# Side-chain changes in a minibinder against ribosomal protein uL22

The target was bacterial large ribosomal subunit protein uL22.

Target sequence: MQAVARQSFVRITPRKMRVVADIVRGKTCNQALSMLRFVPKAASPFLAKAIKAAVASATQQSDDPKFDPDTLRVSEIRVDEGVKMKRMRPRARGRADIRRRRTSHLTVRVSNQ

Starting minibinder sequence: GPTRDEMEDREIGALAAISRVYDAAMRNATEENVARAGRQVIAILRRYGYKPDPARVLRTVRRNFEPPLRQ

Backbone model:
């Protein structure tokens, strides 16, 4: 069983989100969620939300009466750079605004296979 | 600012350290090693400036590594 969930326009830079993603990749979903709950309030809530959504999707899609969501692992986390509209820079000092607008798109896959 | 960057660096450092504790416990999840992992998580959280509830941390870690045969 596997499922995927996304969190778009997360207000954490891709670099920092990728570091957190690398830390939790491969863990069981319960272990990853417990770790993210211990440490409040930066990348953790967004990643936790994505993991929870993927687990819920796997649970809904499963036809296996023996399916146990506790066996799910975080099999993949992908972090893409959020949308930047380069030709739509509104000000002469757009470099500062671009830095403030860096966001991430988070894709999480959970699997027990 | 430096407060936001410090919070994010603290998050990364704490999670990385906790991950190493979880990885070690996963290799040999005896009751003793899981209890030790819980204590290590508490120490890590305190070192990085968090204020964990020790009983809740120990319970959460134990539950995550509890063997299927309740032993």
């Amino acid at each position: 069983m596997q499922a995927v969930a996304r969190q778009s326009f997360v207000r954490i830079t891709p670099r920092k989100m990728r570091v957190v993603a690398d830390i939790v990749r491969g863990k069981t979903c319960n272990q990853a969620l417990s770790m993210l709950r211990f440490v409040p309030k930066a990348a953790s809530p967004f990643l936790a939300k994505a993991i929870k959504a993927a687990v819920a999707s796997a649970t809904q899609q499963s036809d296996d009466p023996k399916f146990d969501p506790d066996t799910l692992r975080v099999s993949e986390i992908r972090v893409d750079e959020g949308v930047k509209m380069k030709r739509m820079r509104p000000r002469a000092r757009g470099r500062a605004d671009i830095r403030r607008r860096r966001t991430s798109h988070l894709t999480v896959r959970v699997s027990n296979q | 600012g430096p407060t936001r960057d410090e919070m994010e660096d603290r998050e990364i450092g704490a999670l990385a350290a906790i991950s190493r504790v979880y990885d070690a416990a996963m290799r040999n999840a005896t009751e003793e090693n899981v209890a030790r992992a819980g204590r290590q998580v508490i120490a890590i959280l305190r070192r990085y400036g968090y204020k964990p509830d020790p009983a809740r941390v120990l319970r959460t870690v134990r539950r995550n590594f509890e063997p299927p045969l309740r032993q």

All structures and outcomes described here were predicted computationally, and none was measured.

## The central helix and its flanks

The first variant changed F to Q at binder position 65, and predicted binding was much weaker than for its parent, the starting design. F65, in helix 3, had rested against target Q31, whereas the glutamine found no stable partner. The binder also shifted, and its D5 lost a salt bridge to target K16. The cost may have come from this wider rearrangement more than from the local contact.

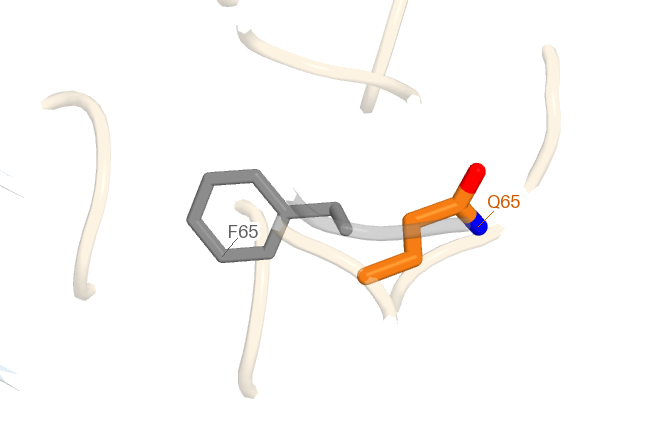
F to Q at position 65, with the old binder superposed on the new pose and no target residue near enough to draw; close-ups show old side chains in gray, new ones in orange and target residues in blue. In every panel, a dashed line is a polar contact in that particular model; the text counts only contacts that most of the models share.

The next variant combined E to V at position 11, S to M at 19, T to W at 60 and N to H at 64, and came out far behind in the prediction. In the parent, binder E11 had hydrogen-bonded to target A43 and S44, S19 to target I23 and K27, and N64 to target S34, while T60 lay against target F38. The variant could not be placed reliably on the target. Lost hydrogen bonds and added bulk were both plausible causes, but no single change could be blamed.

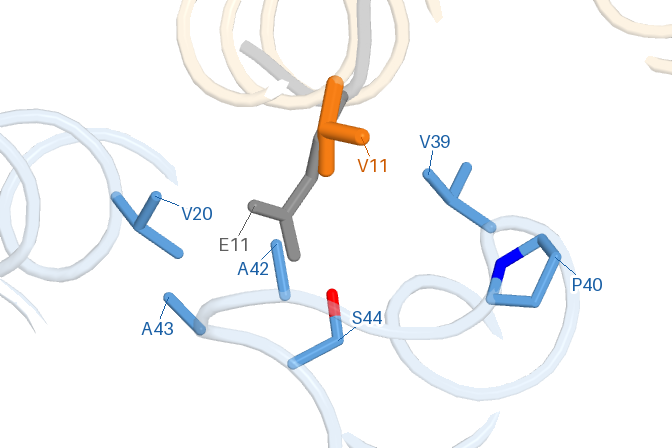
E to V at position 11, superposed on the parent's pose, with target V39, A42, A43 and S44.

Changing Y to F at position 22 was predicted to be beneficial, and this variant became the parent. The ring, in helix 1, stayed against target Q31 and M35 but gave up the hydroxyl that had bonded to target S34. That hydrogen bond therefore appeared dispensable. Nearby, binder N64 gained a hydrogen bond to the backbone of target Q31, while binder F65 lost its packing on that residue.

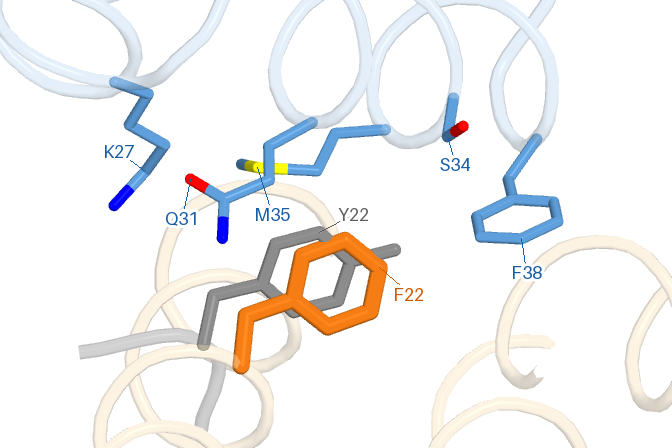
Y to F at position 22, with target Q31, S34, M35 and F38.

Predicted affinity was higher with E to M at position 11, and the change was carried forward. The glutamate, in helix 1, had bonded to the backbone of target A43 and S44 and to the S44 side chain. Methionine lost those bonds but nestled against target V39, A42, A43 and S44, and binder I12 moved from target V19 to K16 and V20. Burying a charge is costly, so a flexible nonpolar side chain probably suited this largely hydrophobic patch better.

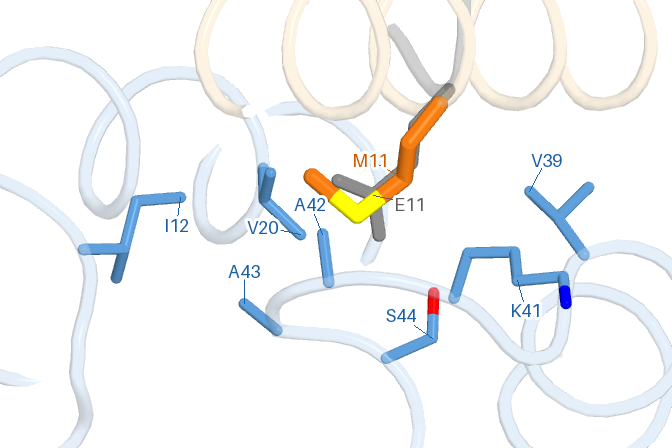
E to M at position 11, with target V20, V39, A42, A43 and S44.

## Around the target's N30 to V39 segment

With Y to V at position 50, predicted binding was much weaker. The tyrosine had extended from a binder loop to cover target V39, whereas valine only grazed target F38. Binder M11 also lost contact with target A42, and binder D9 lost its salt bridge to target K16. Valine is hydrophobic but short, which suggested that this position needed reach.

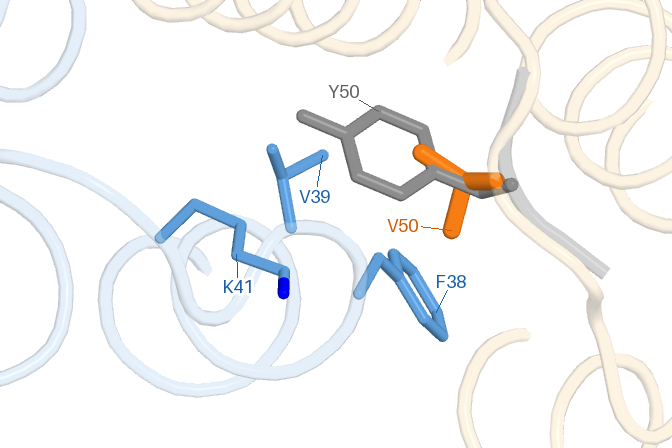
Y to V at position 50, with target F38, V39 and K41.

A change of N to D at position 64 was predicted to be neutral, and the parent was retained. Aspartate, in helix 3, kept the hydrogen bond to target S34 and the contact with target Q31. It lost the bond to the Q31 backbone and came to lie against target N30. The two side chains are similar in size and both accept hydrogen bonds, which may explain why either served.

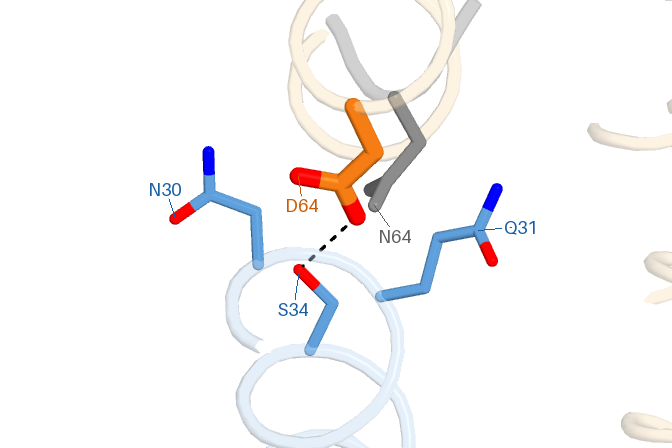
N to D at position 64, with target N30, Q31 and S34.

A variant with I to M at position 18, F to Y at 22, R to M at 56 and N to D at 64 came out ahead in the prediction and became the parent. Binder M18 touched target M35 and F38, as isoleucine had. The restored Y22 kept target Q31 and M35 but not the phenylalanine's contact with target F38, and D64 still bonded to target S34.

The clearest chemical difference lay at position 56 in helix 3, where arginine had sat close to the likewise positive target R37. Methionine instead lay against target R37 and F38. Replacing repulsion with packing was a plausible source of the gain, although this change was never tested alone.

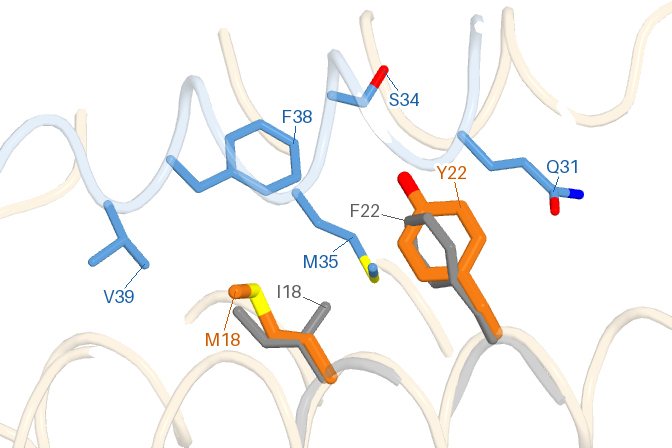
F to Y at position 22 and I to M at position 18, with target Q31, S34, M35 and F38.

Predicted affinity was essentially unchanged by R to H at position 62, which was not adopted. Neither side chain at this helix 3 position made lasting contact with the target, so there was probably little to gain or lose.

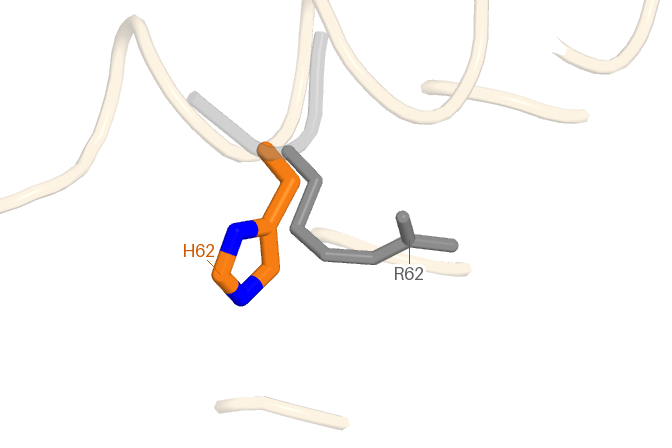
R to H at position 62, with no target residue near enough to draw.

## The helix 1 face and the binder's C-terminal end

Combining E to I at position 8, L to D at 15, R to G at 63 and D to Q at 64 was predicted to be strongly deleterious. No dependable bound arrangement emerged. In the parent, binder L15 had sat among target I23, M35 and L36, and E8 had formed a salt bridge with target K16. Binder D64 had bonded to target S34, with R63 near target R37. A carboxylate in the hydrophobic site of L15 was a likely cause, but the missing salt bridge or a helix-weakening glycine could also have contributed.

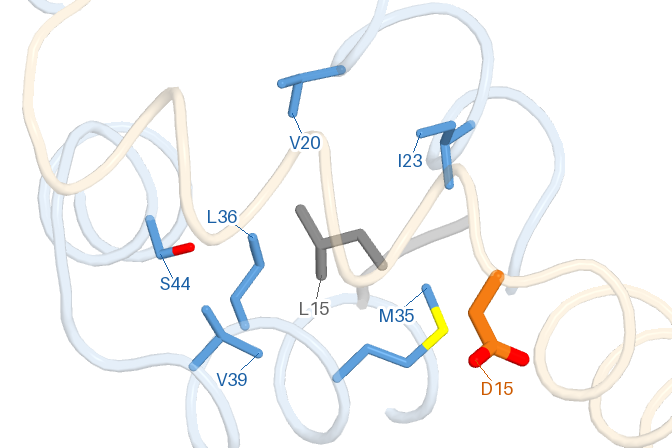
L to D at position 15, superposed on the parent's pose, with target V20, I23, M35 and L36.

Another variant carried M to W at positions 11 and 18, F to N at 65 and P to K at 68, and its predicted affinity was far lower. Binder W11 kept target V39 and A42 but exchanged A43 and S44 for V20 and K41, while W18 added target S34 to M35 and F38. N65 hydrogen-bonded to target Q31, which phenylalanine had only brushed, and position 68 stayed clear of the target. Further away, binder D5 lost its salt bridge to target K16. The tryptophans may have been too bulky for helix 1 to sit as before, though their effect was not isolated.

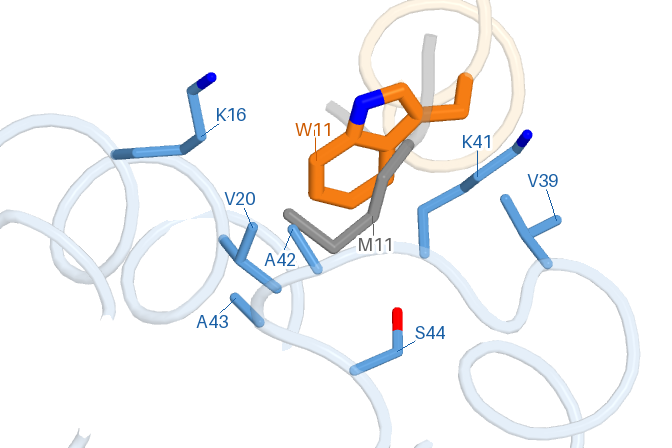
M to W at position 11, with target V20, V39, K41, A42, A43 and S44.

The variant with P to A at position 68 came out level with the parent in the prediction and was not kept. This loop position had no persistent target contact with either residue. Target V39 traded binder M11 for L15 as a neighbor, and binder T60 drew away from target S34, with no evident net effect.

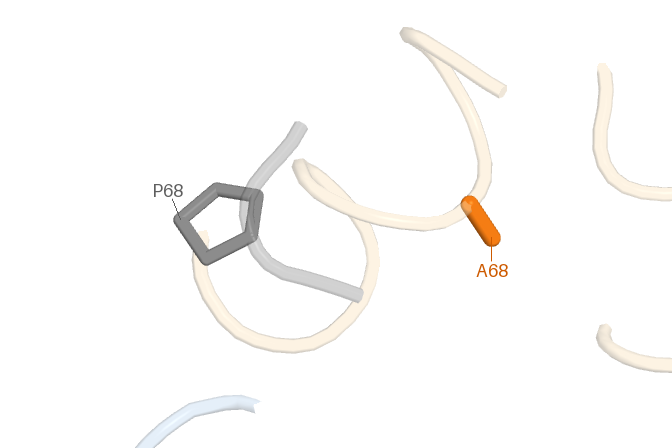
P to A at position 68, with the old binder superposed on the new pose and no target residue near enough to draw.

In the same loop, P to F at position 67 left predicted binding about the same, so the parent stood. Like the proline, the aromatic ring did not settle against the target, and its extra hydrophobic surface apparently went unused.

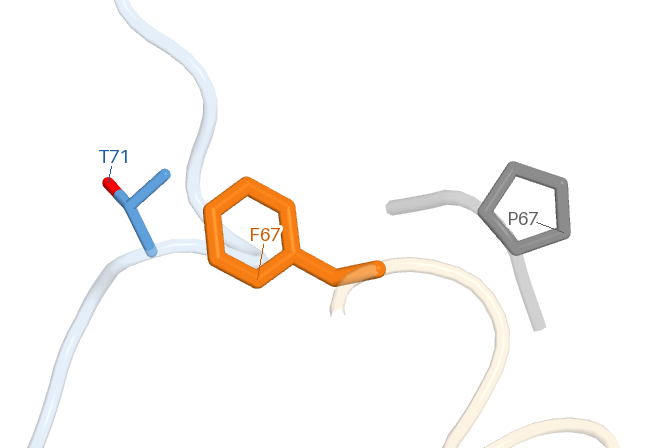
P to F at position 67, with target T71.

## The arginine-rich edges of the site

Together, R to P at position 4, M to A at 7, M to I at 18 and P to A at 68 were predicted to be neutral, and none was carried forward. Binder R4, early in helix 1, had bonded to the backbone of target R11 and lain against the positively charged target R11 and R101. Proline removed the contacts and the repulsion alike, effects that may have cancelled.

Binder A7 lost a glancing contact with target A42, I18 met target M35 and F38 as methionine had, and A68 remained off the interface. Binder M56 also lost its contact with target R37, suggesting that this contact was not essential.

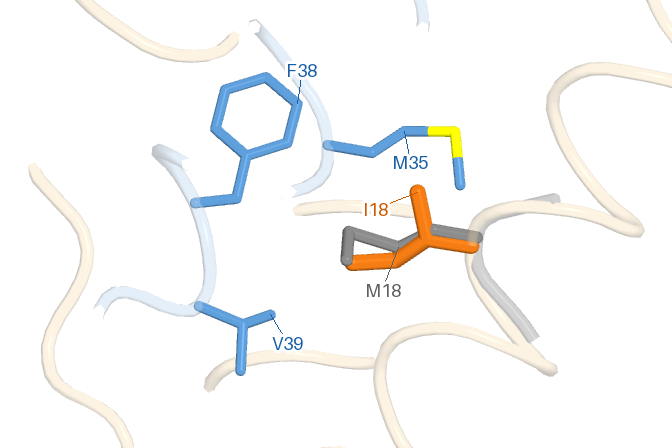
M to I at position 18, with target M35, F38 and V39.

With R to E at position 4, predicted affinity was comparable to that of the parent, which was retained. Glutamate replaced the arginine's backbone hydrogen bond and like-charge contacts with salt bridges to target R99 and R101. The better charge match brought no clear gain, perhaps because water competes effectively for charged groups at the edge of an interface.

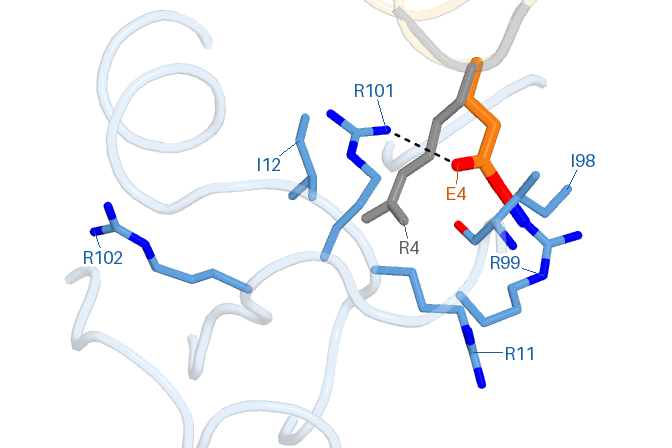
R to E at position 4, with target R11, R99, R101 and R102.

Changing T to E at position 60 made no appreciable difference to predicted binding and was not adopted. Threonine, in helix 3, had touched target S34 and F38. Glutamate kept the F38 contact and formed a salt bridge with target R37, and binder R63 no longer lay close to that arginine. These apparently favorable contacts did not explain the flat outcome.

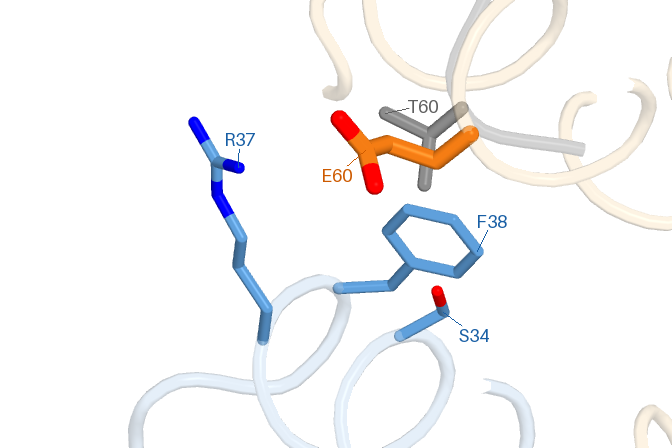
T to E at position 60, with target S34, R37 and F38.

The change of M to L at position 7 was predicted to be neutral and left the parent in place. Both side chains only skimmed target A42 from helix 1, consistent with a peripheral role.

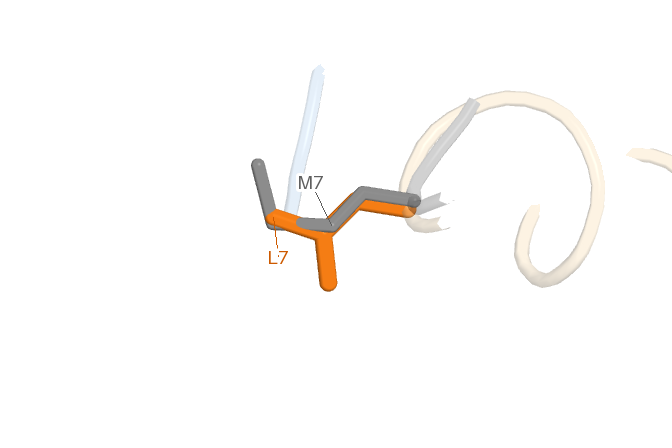
M to L at position 7, with no target residue near enough to draw.

## The interface as a whole

The best design overall differed from the start by E to M at position 11, I to M at 18, R to M at 56 and N to D at 64, with position 22 back at tyrosine. Its predicted binding was far stronger than that of the starting design, and its interface was modelled with confidence.

Final sequence: GPTRDEMEDRMIGALAAMSRVYDAAMRNATEENVARAGRQVIAILRRYGYKPDPAMVLRTVRRDFEPPLRQ

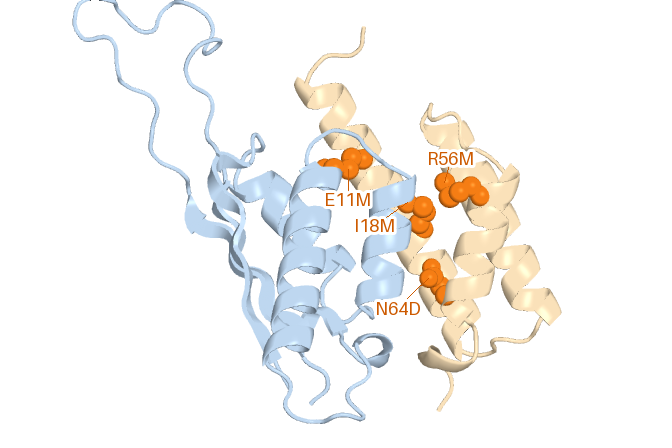
The final complex, with the target in pale blue, the binder in pale orange and side chains that differ from the start as orange spheres.

The predictions favored a hydrophobic face of moderate bulk on binder helix 1. Methionine at position 11 suited the target patch of V39 and A42 to S44, while binder I12, L15 and A16 together covered target V20, I23, M35 and L36. Either methionine or isoleucine fitted at position 18. Position 22 held an aromatic ring against target Q31 and M35, with phenylalanine ahead of tyrosine in the only direct comparison.

Target F38 was enclosed by binder M18, V41, L45, M56, V57, T60 and V61, and the favored combination had an uncharged residue at position 56, beside target R37. At position 50, the predictions preferred a tyrosine long enough to reach target V39. Polar contacts bordered this core: acidic binder D5, E8 and D9 with target K16, binder S19 and D23 with target K27, and asparagine or aspartate at position 64 with target S34.

New salt bridges from binder positions 4 and 60 offered no predicted advantage, nor did the single changes at 7, 62, 67 and 68. The predictions argued against shortening Y50 to valine or replacing F65 with glutamine. They also disfavored combinations that put a charge at position 15, placed tryptophans at 11 and 18, or enlarged S19 and T60, although the individual changes in those variants were not separated.